User: The target is an arsenate reductase from Actinomycetota.

Target sequence: MGIEVDVVLYMKEPPDGELLTRIIKGLEDPVEDLVRKDSKFKKMELVADDYVGNIKAVVELLSNQKALLQRPLVVKGKIDGSGSLKAIIGRPKDRIVDFIKS

Starting nanobody, numbered sequentially along the chain: QVQLQESGGGLVQAGGSLRLSCAASGSDFSDFLTGWYRQAPGKQRELLASILGNDYRDYADSVKDRFTISRDNAKNTVYLQINSLKPEDTAVYYCNSLMRSEGGRFYEYWGQGTQVTVSS

Folding the sequences together gives this model.
Amino acid sequence: MGIEVDVVLYMKEPPDGELLTRIIKGLEDPVEDLVRKDSKFKKMELVADDYVGNIKAVVELLSNQKALLQRPLVVKGKIDGSGSLKAIIGRPKDRIVDFIKS
Amino acid sequence: QVQLQESGGGLVQAGGSLRLSCAASGSDFSDFLTGWYRQAPGKQRELLASILGNDYRDYADSVKDRFTISRDNAKNTVYLQINSLKPEDTAVYYCNSLMRSEGGRFYEYWGQGTQVTVSS
């Protein structure tokens, strides 16, 4: 028997800021982990500590610098609805599998 | 009916290479998360590499310098290139995919496995 699951994976671009904020409310990971601290982050001279626990800063950054999204961002629930969402950062693969099945 | 079929295993000398294949029938790999695992006798199954779409590839630290996962959408096949093989890499290698079945539900599928044996 299969389980009906509304699951969306964000691989390249974050969702819009309003939806992203809604997703963050159900995110199992610290919000700052959504931001990749790669060479682009360092070239922009951004400071990782500025984003720790800071939902507004993370949403603003990812709205303007979509390539900094840590991926995949895995979201469970009805995105077009008004209900609560659950989310994880899908690394490693087994985490995604367990999340979809839960 | 969705099925996964691994191939490409065999006996190889240490330092050698193999390319493992995971061919899917009944569904398209391009939209689903596929991973390679291995299990040695008496050990737990371990995730080695995974692929989703064009932009997500992830590797276990123990193999990231030697193994490469890739996909050929035209052949509906995911590959694992395994290089610089060591006796410690001896195991049954399994393909796993989270795929959409008919009716819009997601299911997890395992292949039957392919044996890789690395002689010293």
């Amino acid at each position: 028997m299969g389980i009906e699951v509304d699951v969306v994976l964000y691989m390249k671009e974050p969702p819009d800021g309003e939806l992203l904020t809604r997703i963050i409310k159900g995110l199992e990971d610290p919000v700052e982990d959504l931001v990749r601290k790669d060479s682009k982050f360092k070239k922009m001279e951004l400071v990782a500590d500025d984003y720790v626990g800071n939902i507004k800063a993370v949403v603003e950054l990812l709205s303007n610098q979509k390539a900094l999204l840590q991926r995949p961002l895995v979201v469970k629930g009805k995105i077009d609805g008004s209900g609560s969402l659950k989310a994880i950062i899908g690394r490693p693969k087994d985490r995604i599998v367990d999340f979809i099945k839960s | 009916q969705v099925q996964l079929q691994e191939s490409g295993g065999g006996l190889v000398q240490a330092g050698g290479s193999l390319r493992l294949s995971c061919a899917a029938s009944g569904s398209d790999f391009s939209d689903f998360l596929t991973g390679w695992y291995r299990q040695a006798p008496g050990k737990q199954r371990e995730l080695l590499a995974s692929i989703l779409g064009n932009d997500y590839r992830d590797y276990a630290d123990s193999v990231k310098d030697r193994f490469t996962i890739s996909r050929d959408n035209a052949k509906n096949t995911v590959y694992l290139q395994i290089n610089s093989l060591k006796p410690e890499d001896t195991a049954v290698y399994y393909c796993n995919s989270l795929m959409r079945s008919e009716g819009g539900r997601f299911y997890e599928y395992w292949g039957q496995g392919t044996q890789v044996t690395v002689s010293s």

Model: All structures and binding changes here are computed by a model that judges predicted interfaces, and none is measured.

User: In the first round, does L33F improve the binder's fit to the target?

Model: No, predicted binding worsens, and the starting design stays. The binder's Leu33, in CDR1, packs against Lys93 and Ile96 on a target helix. With phenylalanine there, the model finds no reliable way to dock the binder. A rigid aromatic ring may be too bulky for the space leucine fills.

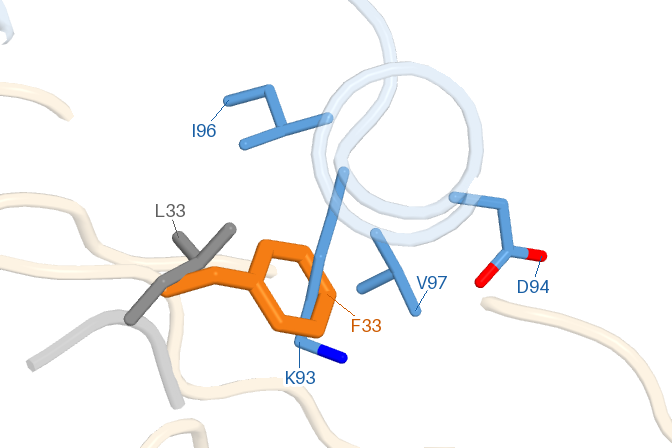
L33F overlaid on the earlier pose near target Lys93, Asp94, Ile96 and Val97, with the old side chain gray, the new one orange and target residues blue. Only one of the repeated predictions is pictured each time, with dashes for its possible hydrogen bonds; only those that persist from model to model count as bonds in the text.

User: Does L33V + D55G + Y56F give the target a stronger partner than the running best?

Model: No, a weaker one is predicted, with uncertain placement. Besides shortening the binder's Leu33, this changes two CDR2 residues. Asp55 only grazes target Met11, Lys12 and Arg71, while Tyr56 packs on target Met11, Pro72 and Arg91 and hydrogen-bonds to the Gly90 backbone. All three substitutions remove atoms, but their effects cannot be separated.

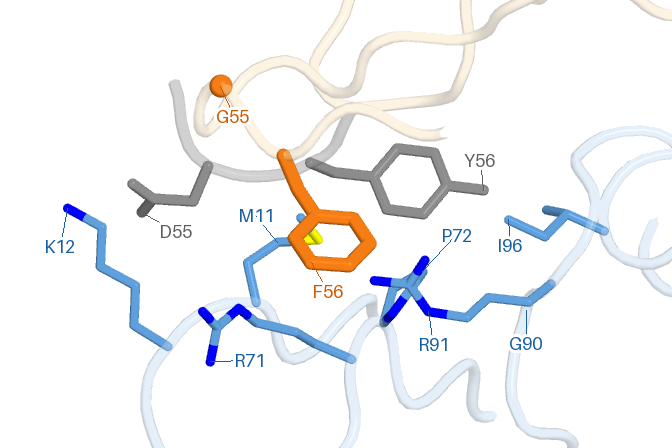
Y56F and D55G overlaid on the earlier pose near target Met11, Arg71, Pro72, Gly90 and Arg91.

User: Does D55Q + Y56L + Y107L tend to improve or spoil binding?

Model: It tends to spoil predicted binding, and no dependable pose emerges. The binder loses the charge at 55, the ring at 56, and the CDR3 ring of Tyr107, which rests on target Met1 and Gly2. Leucine may cover these surfaces less well than a flat ring, though no single substitution can be blamed.

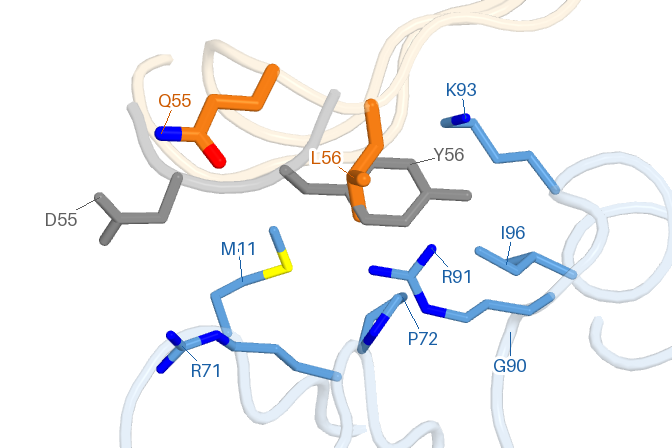
Y56L and D55Q near target Met11, Arg71, Pro72, Gly90 and Arg91.

User: How should D58Q rank against the running best?

Model: Below it in predicted binding. The binder's Asp58, in CDR2, forms a salt bridge with target Arg91. Glutamine is longer and neutral, and either difference could matter beside this basic loop. The variant cannot be placed with confidence, so its new contacts are unknown.

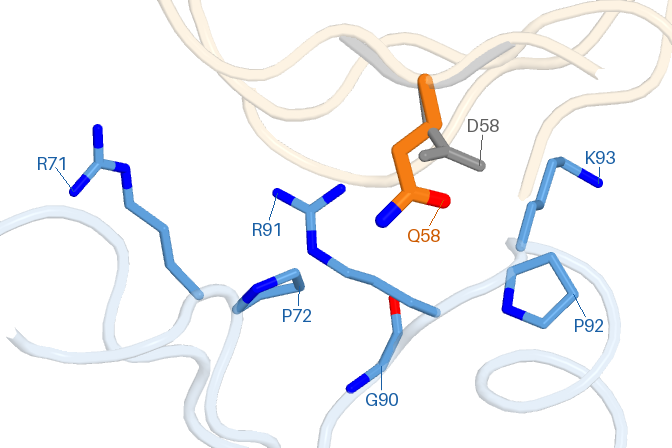
D58Q overlaid on the earlier pose near target Gly90, Arg91, Pro92 and Lys93.

User: Say we engineer L33Q + R105K + Y107N into the binder. Gain, loss or no real change?

Model: A predicted loss, again without a settled pose. The binder's Arg105, in CDR3, lies along target Gly2, Ile3 and Glu4 and hydrogen-bonds to the Gly2 backbone. Lysine keeps its charge, while the other substitutions put polar amides where Leu33 and Tyr107 provide packing. Losing that packing is a plausible cause, but an unproven one.

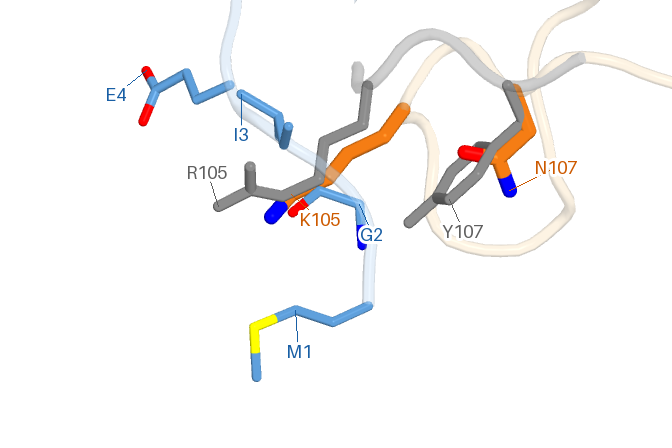
R105K and Y107N overlaid on the earlier pose near target Met1, Gly2, Ile3 and Glu4.

User: Does Y56F alone improve the fit?

Model: No, predicted binding is about the same, so the starting design stays. Without its hydroxyl, the binder's ring loses the hydrogen bond to target Gly90. It still packs on target Arg91, and meets Arg71 in place of Met11 and Pro72. Elsewhere, binder Leu98 and Phe106 gain packing on target Val97 and Leu9, while binder Arg105 and Tyr107 lose some at the target's N-terminus. The hydroxyl appears dispensable.

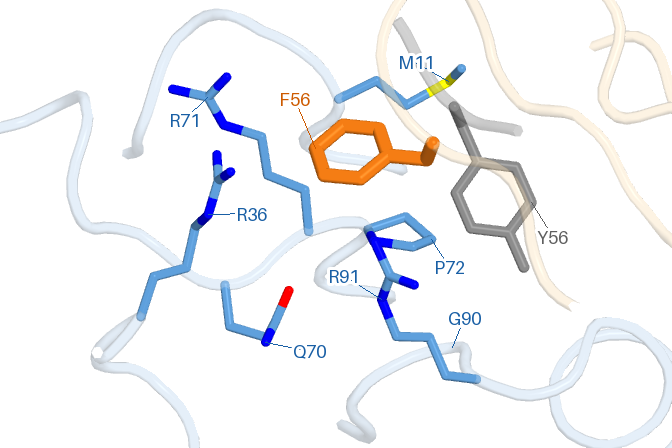
Y56F near target Met11, Arg71, Pro72, Gly90 and Arg91.

User: Does T34S give the target a stronger partner?

Model: Yes, a much stronger one is predicted, and it becomes the running best. Binder residue 34, in CDR1, only brushes target Lys93 before and after, so direct contact does not explain the gain. Binder Phe32 now packs on target Leu9 and Ile100, and binder Leu52 on target Pro72, while the Tyr56 hydrogen bond to target Gly90 and the Asp58 salt bridge to target Arg91 disappear. Removing threonine's methyl group may let neighboring residues settle onto the hydrophobic surface.

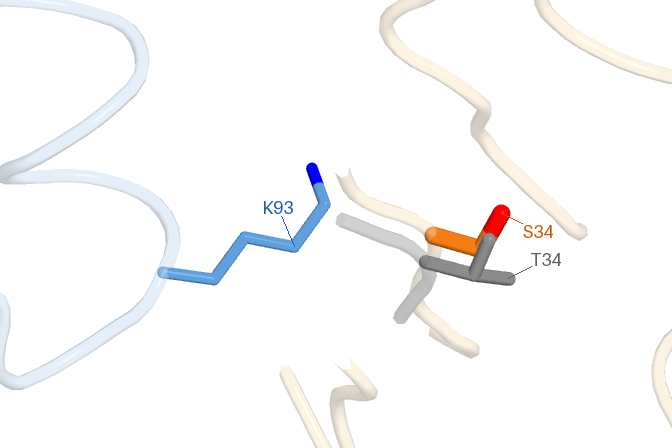
T34S beside target Lys93.

User: On this new background, does D58Q tend to improve or spoil binding?

Model: It tends to spoil predicted binding badly, leaving no trustworthy pose. Here the binder's Asp58 makes only glancing contact with target Arg91 and Pro92, so a broken salt bridge cannot explain both D58Q results. Aspartate may help through longer-range attraction to the basic loop, or by supporting the shape of CDR2.

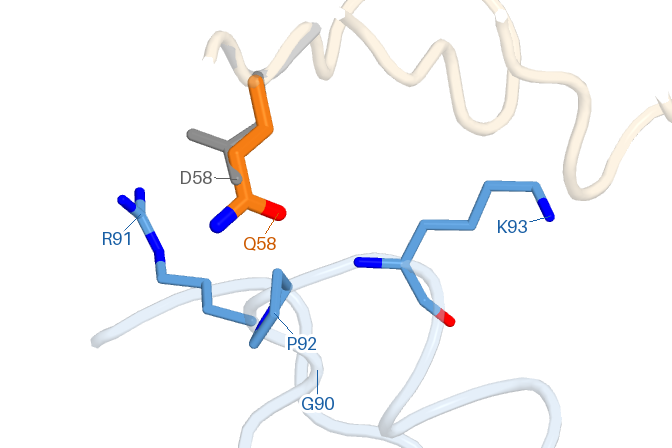
D58Q overlaid on the earlier pose near target Gly90, Arg91, Pro92 and Lys93.

User: Where does G53L rank against the running best?

Model: Above it in predicted binding, so G53L is carried forward with T34S. The binder's Gly53, in CDR2, has no consistent contact with the target. Leucine reaches Leu9 on a target strand, which binder Phe32 also touches. It probably helps by burying more of that hydrophobic patch.

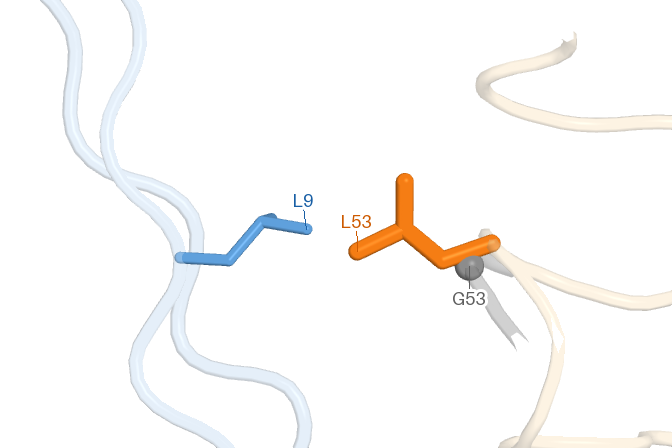
G53L beside target Leu9.

User: Say we introduce G35S. Gain, loss or no real change?

Model: A large predicted loss, so it is dropped. The binder's Gly35, in CDR1, sits at the edge of contact with target Lys93. With serine, the binder docks differently, and residue 35 grazes target Lys101 instead. This suggests that the earlier arrangement leaves no room for even a small side chain.

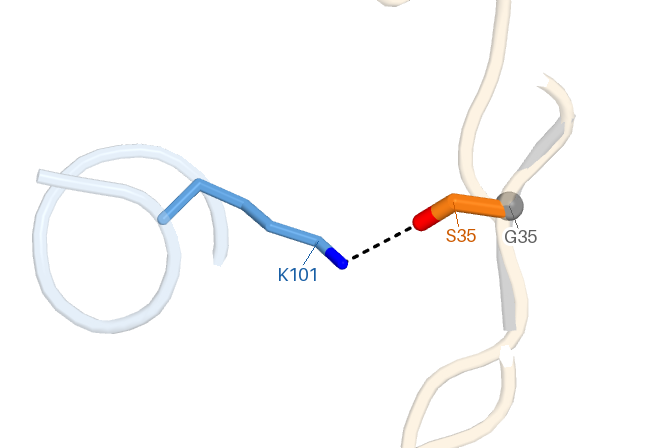
G35S near target Lys101, with the old binder overlaid on the new pose.

User: Does G104W improve the fit?

Model: No, predicted binding worsens sharply, and no convincing complex forms in the model. The binder's Gly104, in CDR3, lightly touches target Ile3 and Val5. Tryptophan could crowd that segment, or the loop may need a backbone shape that glycine adopts more easily.

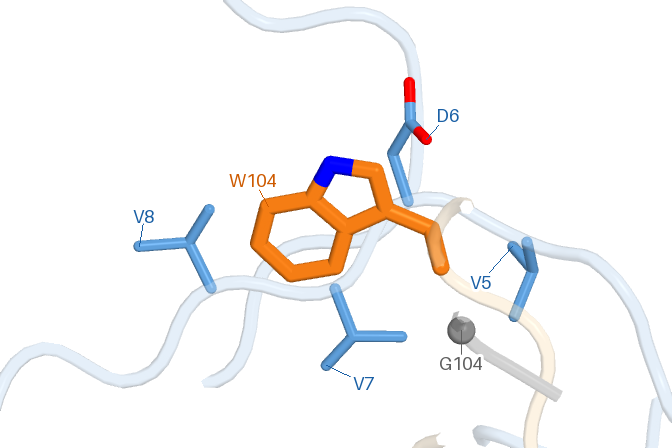
G104W near target Val5, Asp6, Val7 and Val8.

User: Does D55E + Y56F + R105K make a stronger partner than the running best?

Model: Yes, a stronger one is predicted, and all three join the running best. The binder's Asp55 has no stable contact, whereas the longer Glu55 packs on target Met11. Phe56 gives up tyrosine's contact with target Met11 and its hydrogen bond to Arg91, but keeps packing on Pro72 and Arg91 and adds Arg71. Lys105 loses arginine's salt bridge with target Glu4, yet lies along Gly2, Ile3 and Glu4. Broader packing may outweigh the lost polar bonds, though no one substitution can take the credit.

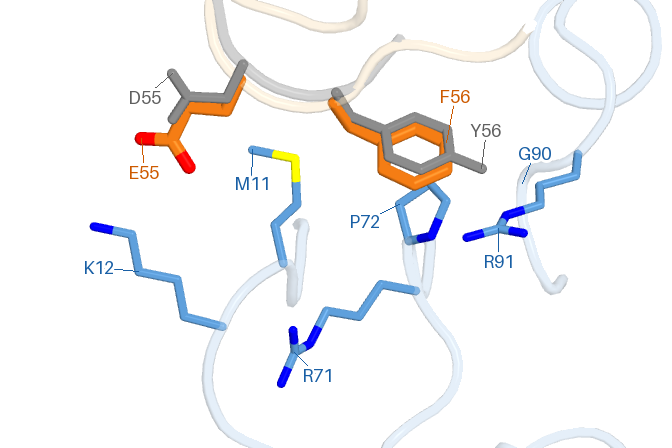
Y56F and D55E near target Met11, Lys12, Arg71, Pro72 and Arg91.

User: Does L33V by itself tend to improve or spoil binding?

Model: It tends to spoil predicted binding, so leucine stays. Valine keeps the binder's contact with target Lys93 but no longer reaches Ile96. Binder Leu98 picks up packing on target Val97 and Ile100, which apparently does not compensate.

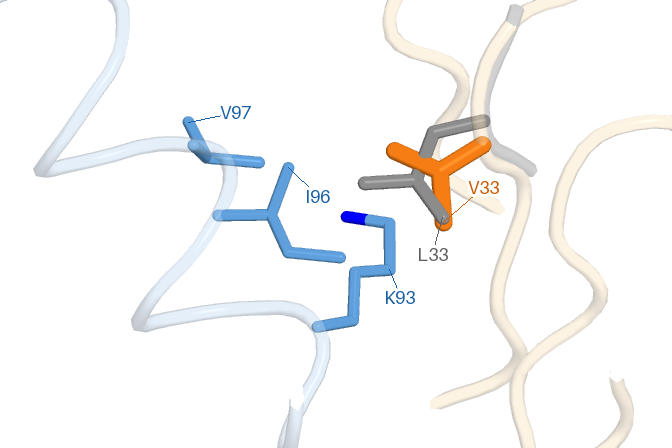
L33V near target Lys93, Ile96 and Val97.

User: How does L33I rank against the running best?

Model: Far below it in predicted binding. Like valine, isoleucine holds target Lys93 and loses Ile96, with the same added packing from binder Leu98. Since it is the same size as leucine, shape seems to matter: isoleucine and valine both branch next to the backbone, while leucine branches farther out. The contacts do not explain why isoleucine fares worse than valine.

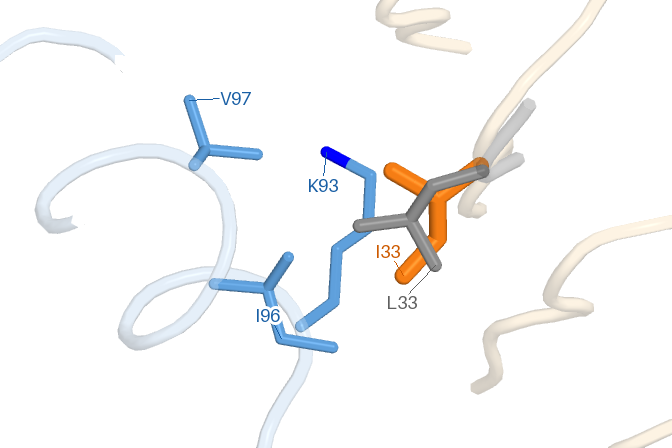
L33I near target Lys93, Ile96 and Val97.

User: Say we build in L33Q + L53G + G104E. Gain, loss or no real change?

Model: A large predicted loss, with no reliable docking. The binder's Leu33 turns polar, Leu53 loses the side chain that now packs on target Leu9 and Met11, and Gly104 becomes an acid beside target Ile3 and Val5. Earlier rounds favor the existing residue at each position, so all three may contribute.

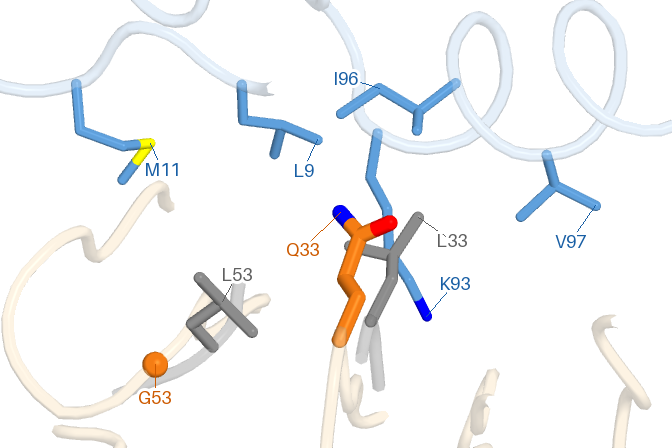
L33Q and L53G near target Leu9, Met11, Lys93, Ile96 and Val97.

User: Does S34T improve the fit of the running best?

Model: No, predicted binding worsens, and serine stays. Either binder residue only skims target Lys93, so the contacts offer no explanation. The reversal does agree with the T34S round, pointing to an indirect cost of threonine's branched side chain.

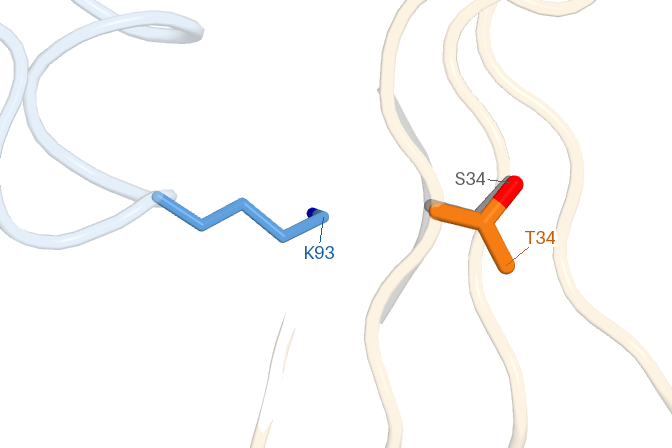
S34T beside target Lys93.

User: Does S34D give the target a stronger partner?

Model: No, a roughly equivalent one is predicted, so Ser34 remains in the binder. Aspartate stays at the fringe of target Lys93 and forms no salt bridge. Like serine, it has no branch next to the backbone, which may matter more here than charge.

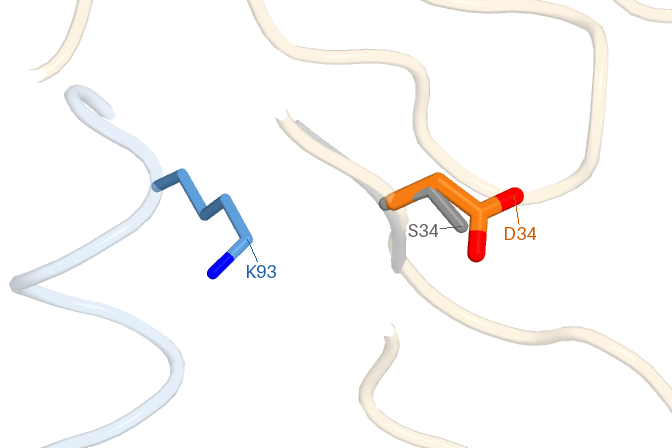
S34D beside target Lys93.

User: Does G35E tend to improve or spoil binding?

Model: It tends to spoil predicted binding severely, and the pose becomes uncertain. An acid at binder position 35 could in principle pair with target Lys93, which glycine only brushes. However, serine also disrupts the modelled complex, so lack of room is the likelier influence.

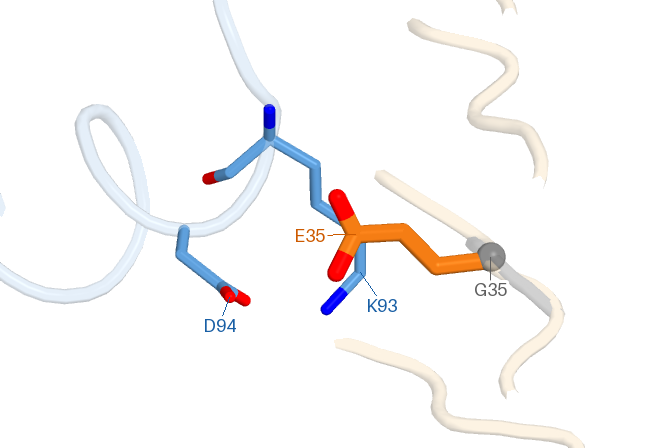
G35E overlaid on the earlier pose near target Lys93 and Asp94.

User: Which design is best overall?

Model: The one carrying T34S + G53L + D55E + Y56F + R105K. Its predicted binding is far better than the starting design's, and its interface is modelled with confidence.

Final sequence: QVQLQESGGGLVQAGGSLRLSCAASGSDFSDFLSGWYRQAPGKQRELLASILLNEFRDYADSVKDRFTISRDNAKNTVYLQINSLKPEDTAVYYCNSLMRSEGGKFYEYWGQGTQVTVSS

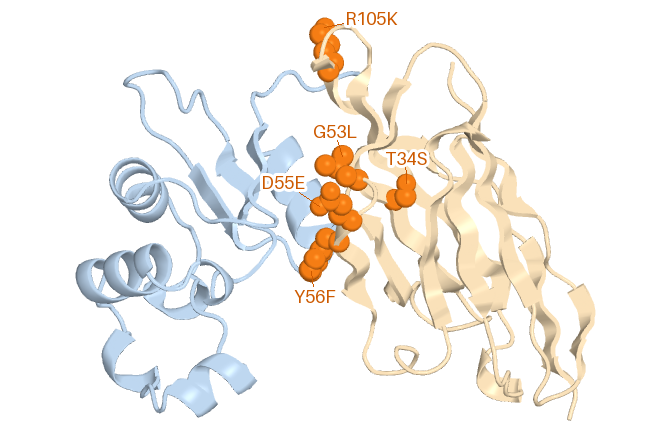
The whole final complex, with the target pale blue, the binder pale orange and side chains that differ from the start as orange spheres.

User: What does this target want from a binder?

Model: The predictions favor a close fit around target Lys93. Binder Leu33 packs on it and on Ile96, and outperforms phenylalanine, valine and isoleucine. Binder Leu47 and Ser50 also pack on that lysine, Asn96 hydrogen-bonds to it, and Tyr37 hydrogen-bonds to both it and target Asp94, although those four binder positions are not varied.

They also favor hydrophobic cover of target Leu9, Met11, Pro72 and Ile100, shared among binder Phe32, Leu52 and Leu53. Binder Glu55 adds contact with target Met11, and an aromatic ring at binder position 56, with or without a hydroxyl, suits target Arg91 and its surroundings. In CDR3, Lys105 and Tyr107 follow the target's N-terminus, Phe106 makes a backbone hydrogen bond to target Ile3 and packs on Val5, Val7 and Ile100, and Glu108 pairs with target Lys101.

Binder positions with little direct contact matter too. The predictions favor serine or aspartate at 34, aspartate at 58, and glycine at 35 and 104. They argue against branching next to the backbone at 33 or 34, glutamine at 58, a side chain at 35 and bulk at 104.